# Shaping a minibinder against a potential acrAB operon repressor

A threonine sits amid the largely nonpolar side chains of one target helix, offering a hydrogen bond in greasy surroundings. It belongs to a potential acrAB operon repressor from Eubacteriales, here paired with a 91-residue minibinder.

Target: MNGTSPKYQRTHEELKKQALDLFLNKGYEASSIQEITQKTGLSVGAFYRHFASKEAIFAEIWDDYAGTNIEHTLKEVEKTTSLLSAMDYLLAENENFSKNEVTNKLYAIYASLAVSKKLNSFPHINQSSKKYRQMLYQLIKKYCTDFTEEEAMTTANAMHCLMNTYSMRNADAFQAFHFEKDAFRKCILTLLHL

Starting binder: MSEEELEELDELLDEEEDEDEEDEGGEAVRAARRFARRLLRRAERLGYEVDIDPSTLEAIALGFLMPADSFASPREQVIAAFEHFVKAFSR

This is the structural model for those sequences.
Amino acid sequence: MNGTSPKYQRTHEELKKQALDLFLNKGYEASSIQEITQKTGLSVGAFYRHFASKEAIFAEIWDDYAGTNIEHTLKEVEKTTSLLSAMDYLLAENENFSKNEVTNKLYAIYASLAVSKKLNSFPHINQSSKKYRQMLYQLIKKYCTDFTEEEAMTTANAMHCLMNTYSMRNADAFQAFHFEKDAFRKCILTLLHL
Amino acid sequence: MSEEELEELDELLDEEEDEDEEDEGGEAVRAARRFARRLLRRAERLGYEVDIDPSTLEAIALGFLMPADSFASPREQVIAAFEHFVKAFSR
């Protein structure tokens, strides 16, 4: 089967749209491949021509969502003219993510699958995370010239972990945590020696 | 990385049950609480005085527990990132 035909691509995207809708409204665990195919009018066999599993279709949905976000992030950070203005943008963006219902639900699914070790087979799912860390690393190299290469990399990794936590702080599974904006900002600025 | 540091990371990532069931936020929250307590004990053993509210540290620990991150060596990179973070908040 030609995986690049217009019909194949339309079917592929329709499957993802219906799967996402089911995951967000019914829950990931409660949704089945059979239900996804029923909403599209496709057979279960047709689903398997596009995706190996429920985890596989989620991984691609996640990568699309995160890929769109990182593209926007990189474009906006490029417009900034100082480390502090870049950080102010990133902190505001992470605040917006923490208030986004779709983001919260997708993060919860992601976290559950990660804890269950069901994402290890999908290395592409980490492409946006790699770009984000590289962006942070480049900002540190550009503006924090007294950092060694190892310090810049370690700082970028720590900042990325903190930003992930802040973005998902309002997800239902994590509402027991108390991670306020001022604490988050203090953590980031302290790591940068600001 | 030393064998001691690798063993300590294994202990930090353990899913040891907490006898206190006050935390109704689920397994991720319980794991983050355990990890934060172990991180504080490690910081204390290393001679650091960590100036971070414990509730805030619990939230931060969750970010360091995300195993699907694209780190090439998640175990070593988690330790390095955490130690770098703790040092930044030490007196």
């Amino acid at each position: 089967m030609n995986g690049t035909s217009p019909k194949y691509q339309r079917t592929h995207e329709e499957l993802k749209k219906q799967a996402l809708d089911l995951f967000l409204n019914k829950g990931y665990e409660a949704s089945s491949i059979q239900e996804i195919t029923q909403k599209t009018g496709l057979s279960v066999g047709a689903f398997y021509r596009h995706f190996a599993s429920k985890e596989a279709i989620f991984a691609e949905i996640w990568d699309d969502y995160a890929g769109t976000n990182i593209e926007h992030t990189l474009k906006e950070v490029e417009k900034t003219t100082s480390l502090l203005s870049a950080m102010d943008y990133l902190l505001a963006e992470n605040e917006n993510f923490s208030k986004n219902e779709v983001t919260n639900k997708l993060y919860a699914i992601y976290a559950s699958l990660a804890v269950s070790k069901k994402l290890n087979s999908f290395p592409h799912i980490n492409q946006s995370s790699k770009k984000y860390r590289q962006m942070l690393y480049q900002l540190i190299k550009k503006y924090c010239t007294d950092f060694t290469e190892e310090e810049a990399m370690t700082t970028a990794n720590a900042m990325h972990c903190l930003m992930n936590t802040y973005s998902m702080r309002n997800a239902d599974a994590f509402q027991a945590f108390h991670f306020e904006k001022d604490a988050f900002r203090k953590c980031i600025l302290t790591l940068l020696h600001l | 990385m030393s064998e001691e540091e690798l063993e300590e990371l294994d202990e930090l990532l353990d899913e040891e049950e907490d006898e206190d069931e006050e935390d109704e936020g689920g397994e991720a929250v319980r794991a983050a609480r355990r990890f934060a307590r172990r991180l504080l004990r490690r910081a204390e053993r290393l001679g650091y005085e960590v100036d971070i509210d414990p509730s805030t540290l619990e939230a931060i620990a969750l970010g360091f527990l995300m195993p699907a991150d694209s780190f090439a060596s998640p175990r070593e990179q988690v330790i390095a990132a955490f130690e770098h973070f703790v040092k930044a908040f030490s007196r």

Every complex is modelled, and every binding outcome is a prediction drawn from those models. Each variant is compared with the incumbent, the best design so far. All swaps are in the binder, and residues numbered above 100 are the target's.

## Variant 1

Problem: How does swapping Asp69 to Asn, in helix 3, affect the bound state?

Solution: The modelled bound state is stabilised. Asp69 forms a salt bridge with target Arg133, whereas Asn69 lies against Val115 and Lys117, and binder Glu27 gains a hydrogen bond to Ser116. The charge seems dispensable. Asn69 is carried forward.

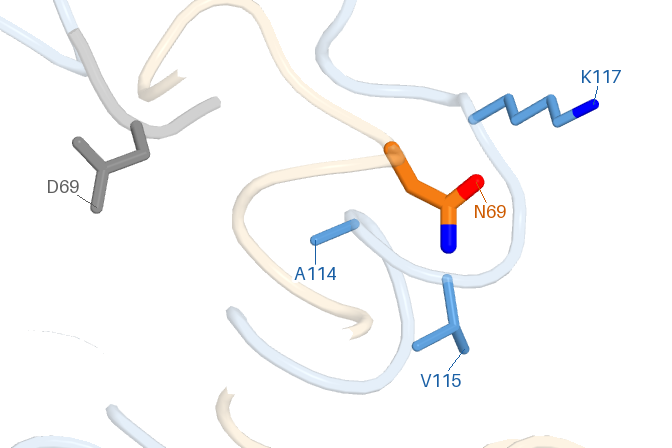
Asp69 (gray) to Asn (orange) near target Val115 and Lys117 (blue), with the old binder laid onto the new pose. Here and below, any dashes link polar atoms that lie close in one sampled model; the text goes by what most predictions agree on, which may be fewer bonds.

## Variant 2

Problem: With Leu62 to Phe and Asn69 to Trp, both in helix 3, does the binder gain or lose affinity?

Solution: It loses predicted affinity. Phe62 keeps leucine's contacts with target Phe174 and Phe177 but misses Met168, while Trp69 trades Lys117 for Ala114. Either ring may be too bulky. The incumbent stays.

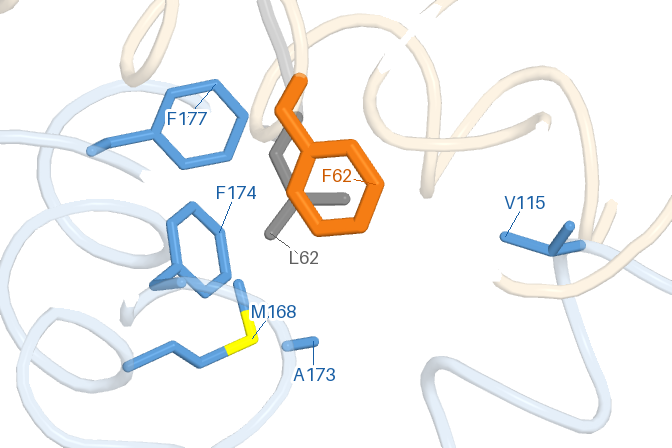
Leu62 to Phe near target Met168, Phe174 and Phe177.

## Variant 3

Problem: If Ile60 to Leu and Gly63 to Val go into helix 3, is the complex more or less stable?

Solution: Far less stable, by prediction. Leu60 exchanges target Phe179 for Thr165. Gly63's backbone hydrogen bond to Thr165 disappears, valine presses against Cys161, Asn164 and Thr165, and the binder shifts. Glycine probably permits a close approach, though neither swap is isolated.

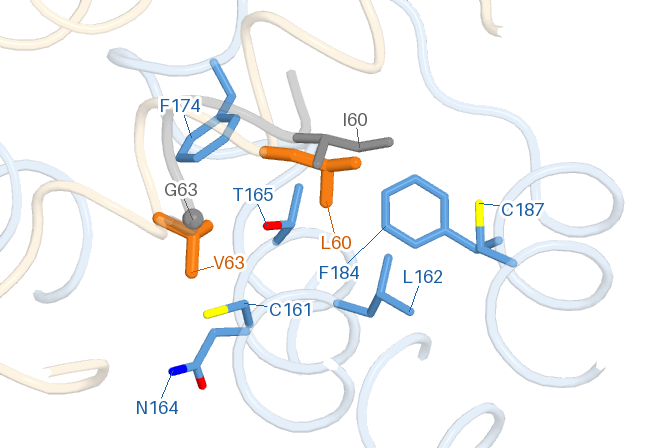
Ile60 to Leu and Gly63 to Val near target Cys161, Leu162 and Thr165.

## Variant 4

Problem: Does Met66 to Pro, in helix 3, improve or worsen binding?

Solution: It worsens predicted binding. Methionine reaches target Tyr110, Ala111, Asn164 and Met168, whereas proline makes no lasting contact. Its short ring probably cannot span that space, and may also distort the helix.

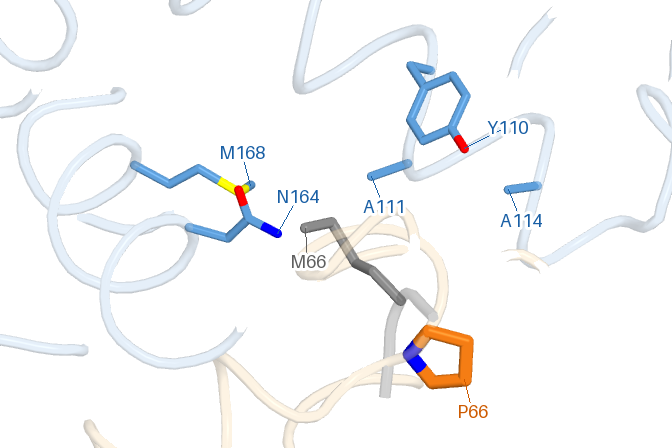
Met66 to Pro near target Tyr110, Ala111 and Met168.

## Variant 5

Problem: Does Glu58 to Phe, in helix 3, favour or disfavour binding?

Solution: It disfavours binding in the model. Both side chains touch target Phe177, but binder Ala32 loses its contact with that ring. The added aromatic may displace a neighbour without finding a new partner.

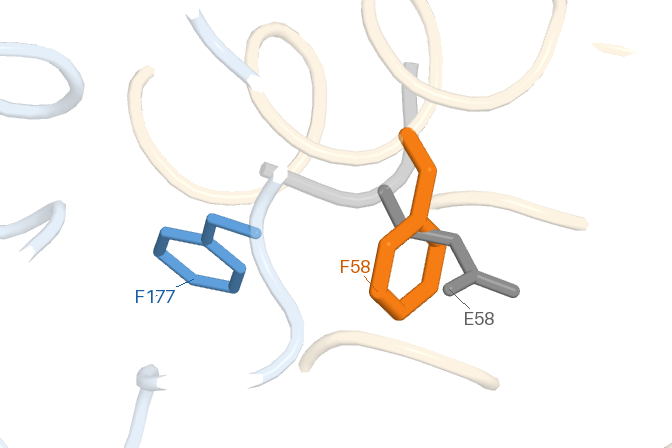
Glu58 to Phe beside target Phe177.

## Variant 6

Problem: Do Thr56 to Glu and Ile60 to Phe, in helix 3, make the association less stable?

Solution: No, computed stability is about the same. Glu56 still touches target Phe179 but loses threonine's hydrogen bond to the His178 backbone. Phe60 keeps Leu162 and Phe179, adding Cys187 and a backbone hydrogen bond to Thr165. Gains and losses may cancel, and neither swap is kept.

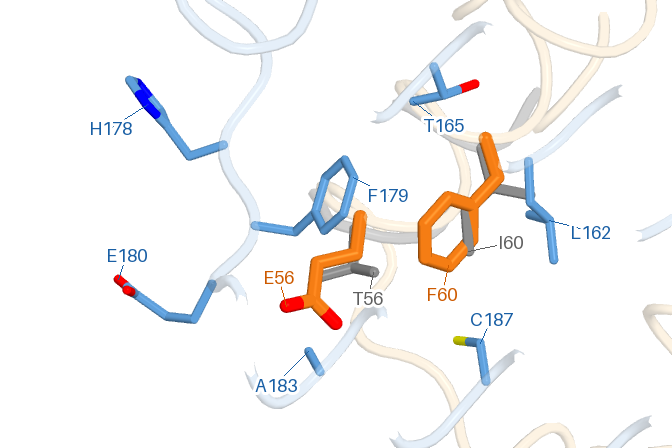
Thr56 to Glu and Ile60 to Phe near target Leu162, His178 and Phe179.

## Variant 7

Problem: What do Leu62 to Val in helix 3 and Phe71 to Ile in the following loop do to the bound state?

Solution: The predicted bound state is essentially unaltered. The shorter Val62 retains target Phe177 but loses Met168 and Phe174. Where Phe71 only grazes Asn126, Ile71 makes a backbone hydrogen bond, perhaps compensating. The incumbent stays.

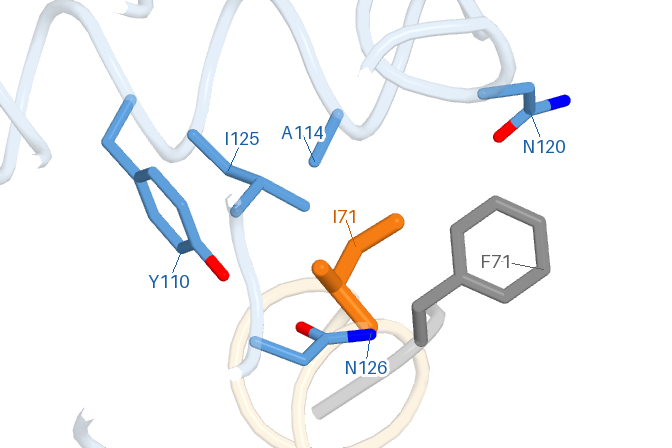
Phe71 to Ile near target Ile125 and Asn126, with the old binder laid onto the new pose.

## Variant 8

Problem: Is affinity gained or lost with Phe85 to Leu and Phe89 to Met, in helix 4?

Solution: Predicted affinity is gained. Position 85 still meets target Leu162, Cys187 and Leu191, and position 89 still meets Lys186, Cys187 and Thr190. Flexible side chains may fit this patch better than rings. Binder Asp14 and Asp51 also gain salt bridges to Lys117 and Lys186, respectively. Both swaps join the incumbent.

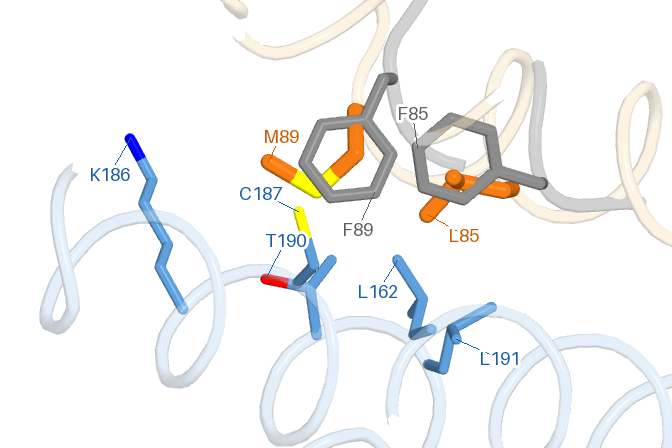
Phe85 to Leu and Phe89 to Met near target Cys187, Thr190 and Leu191.

## Variant 9

Problem: With Phe64 to Trp in helix 3 and Ala88 to Phe in helix 4, is the complex more or less stable?

Solution: Less stable, as modelled. Trp64 keeps target Cys161 and adds Ala158. Ala88 only skims Thr190 and Leu191, while Phe88 rests on Thr190 and His193. The Asp14 and Asp51 salt bridges vanish, suggesting that extra bulk disturbs the wider fit.

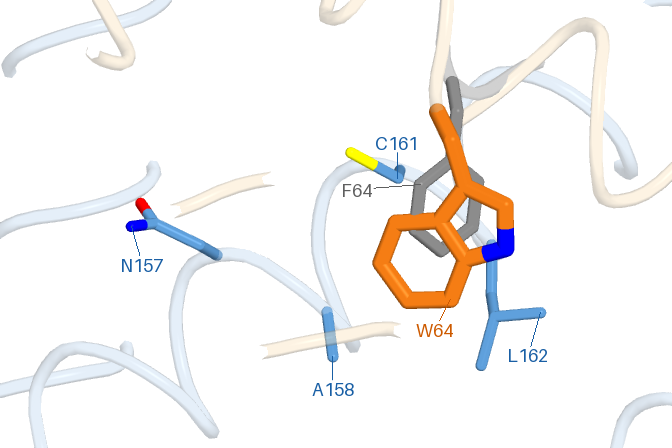
Phe64 to Trp near target Ala158 and Cys161.

## Variant 10

Problem: Does pairing Ile60 to Leu with Met66 to Pro improve or worsen binding?

Solution: Predicted binding worsens. Leu60 trades target Phe184 for Phe179 and loses a backbone hydrogen bond to Thr165. Pro66 gives up Tyr110, Ala111 and Met168, and the binder moves. Given variant 4, proline alone could explain the decline.

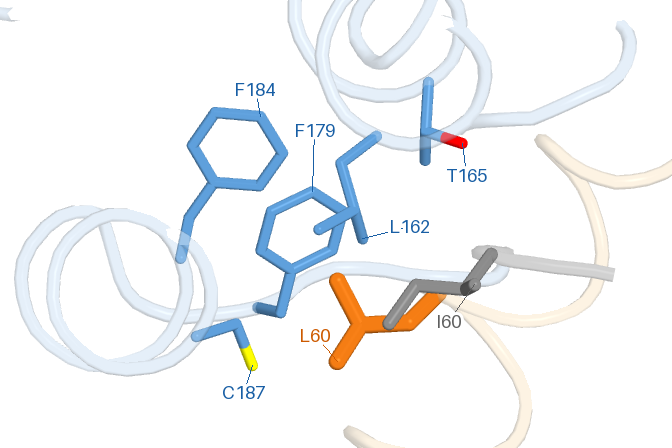
Ile60 to Leu near target Leu162, Thr165 and Phe179.

## Variant 11

Problem: Do Ile52 to Val, in a loop, and Leu85 to Phe favour or disfavour binding?

Solution: Neither, according to the prediction. Val52 loses a marginal contact with target Cys187, and Phe85 keeps Leu162 and Cys187 but not Leu191. This hints, without proof, that Met89 matters more than Leu85 in variant 8. The incumbent stays.

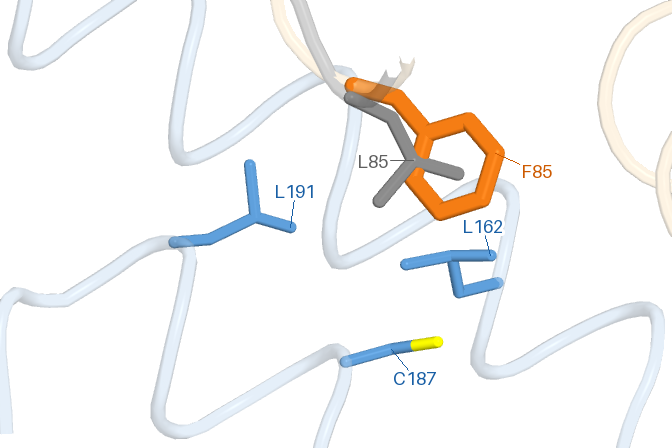
Leu85 to Phe near target Leu162, Cys187 and Leu191.

## Variant 12

Problem: Does Ala81 to Ile, in helix 4, make the association less stable?

Solution: Yes, the computed association is far less stable. Both residues sit against target Asn157 and Ala158, but binder Asp14, Pro67 and Asn69 lose contacts elsewhere. The branched side chain plausibly wedges the helices apart.

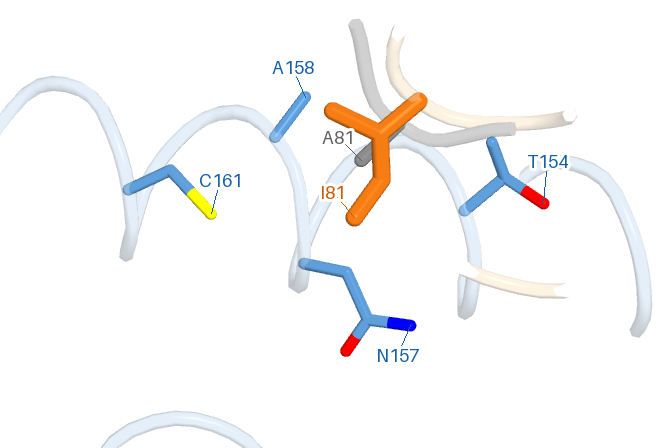
Ala81 to Ile near target Asn157 and Ala158.

## Variant 13

Problem: How would you characterise the impact of Asn69 to Asp on the bound state?

Solution: The modelled bound state is destabilised. In the incumbent, Asn69 hydrogen-bonds to target Asn120 and, through its backbone, to Asn126. Aspartate finds no lasting partner. As in variant 1, the neutral amide appears to suit this spot better than a carboxylate.

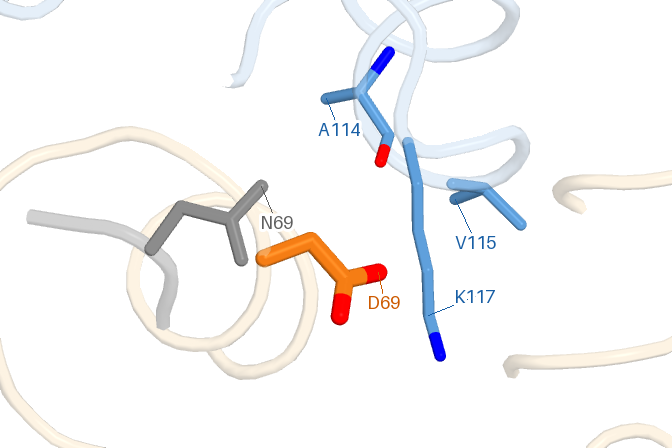
Asn69 to Asp near target Val115 and Lys117, with the old binder laid onto the new pose.

## Variant 14

Problem: Does the binder gain or lose affinity with Val29 to Ala in helix 2 and Glu58 to Gln in helix 3?

Solution: It gains predicted affinity. Val29 only brushes target Ala173 and Phe174, whereas Ala29 settles against Phe174. Binder Ala32 joins it, and Ala28 reaches Val115. Position 58 has no persistent contact before or after. Helix 2 may now lie closer, but the swaps' effects cannot be separated. Both are kept.

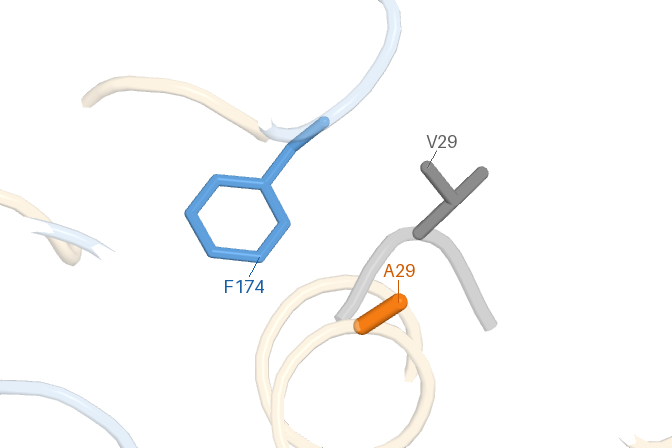
Val29 to Ala beside target Phe174, with the old binder laid onto the new pose.

## Variant 15

Problem: If Ala81 to Asn goes into the binder, is the complex more or less stable?

Solution: Far less stable, by prediction. Asn81 touches target Cys161 as well as Asn157 and Ala158, but the binder shifts. Ala29 and Ala32 leave Phe174, and Met66 leaves Ala111. Since polar and nonpolar replacements both fare badly, size is the likely cause.

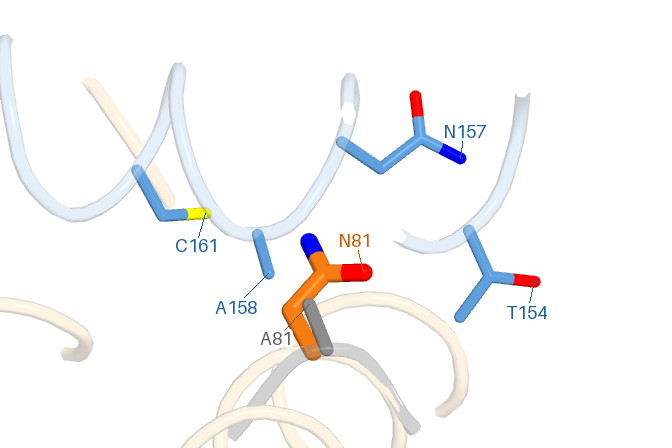
Ala81 to Asn near target Asn157, Ala158 and Cys161.

## What this target wants

The best design is variant 14, predicted to bind far better than the start. It carries Val29 to Ala, Glu58 to Gln, Asp69 to Asn, Phe85 to Leu and Phe89 to Met.

Final binder: MSEEELEELDELLDEEEDEDEEDEGGEAARAARRFARRLLRRAERLGYEVDIDPSTLQAIALGFLMPANSFASPREQVIAAFEHLVKAMSR

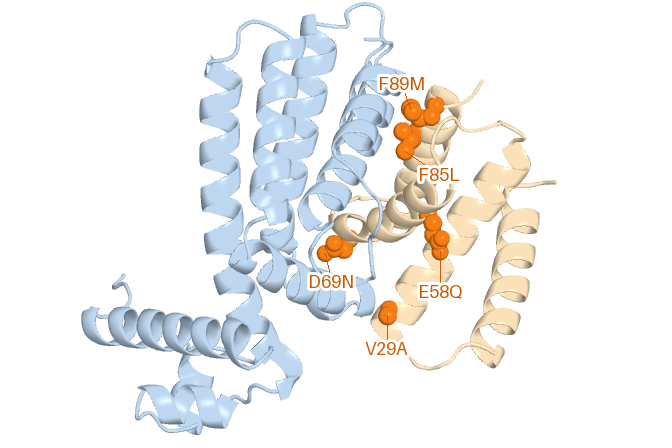
The final complex, with the target pale blue, the binder pale orange and the changed side chains as orange spheres.

The predictions favour nonpolar side chains along helices 3 and 4: Ile60 against target Leu162 and Phe179, a long Met66 reaching Ala111 and Met168, and Leu85 and Met89 around Cys187. Polar contacts complete the interface, with a neutral Asn69 bonding to target Asn126, Ser70 to Arg133, His84 to Thr155 and Asp51 to Lys186.

They also favour small residues where the chains meet closely, most clearly Ala81, and probably Gly63 at target Thr165 and Ala29 at Phe174. They argue against enlarging position 81, and against proline at 66, aspartate at 69 and phenylalanine at 58.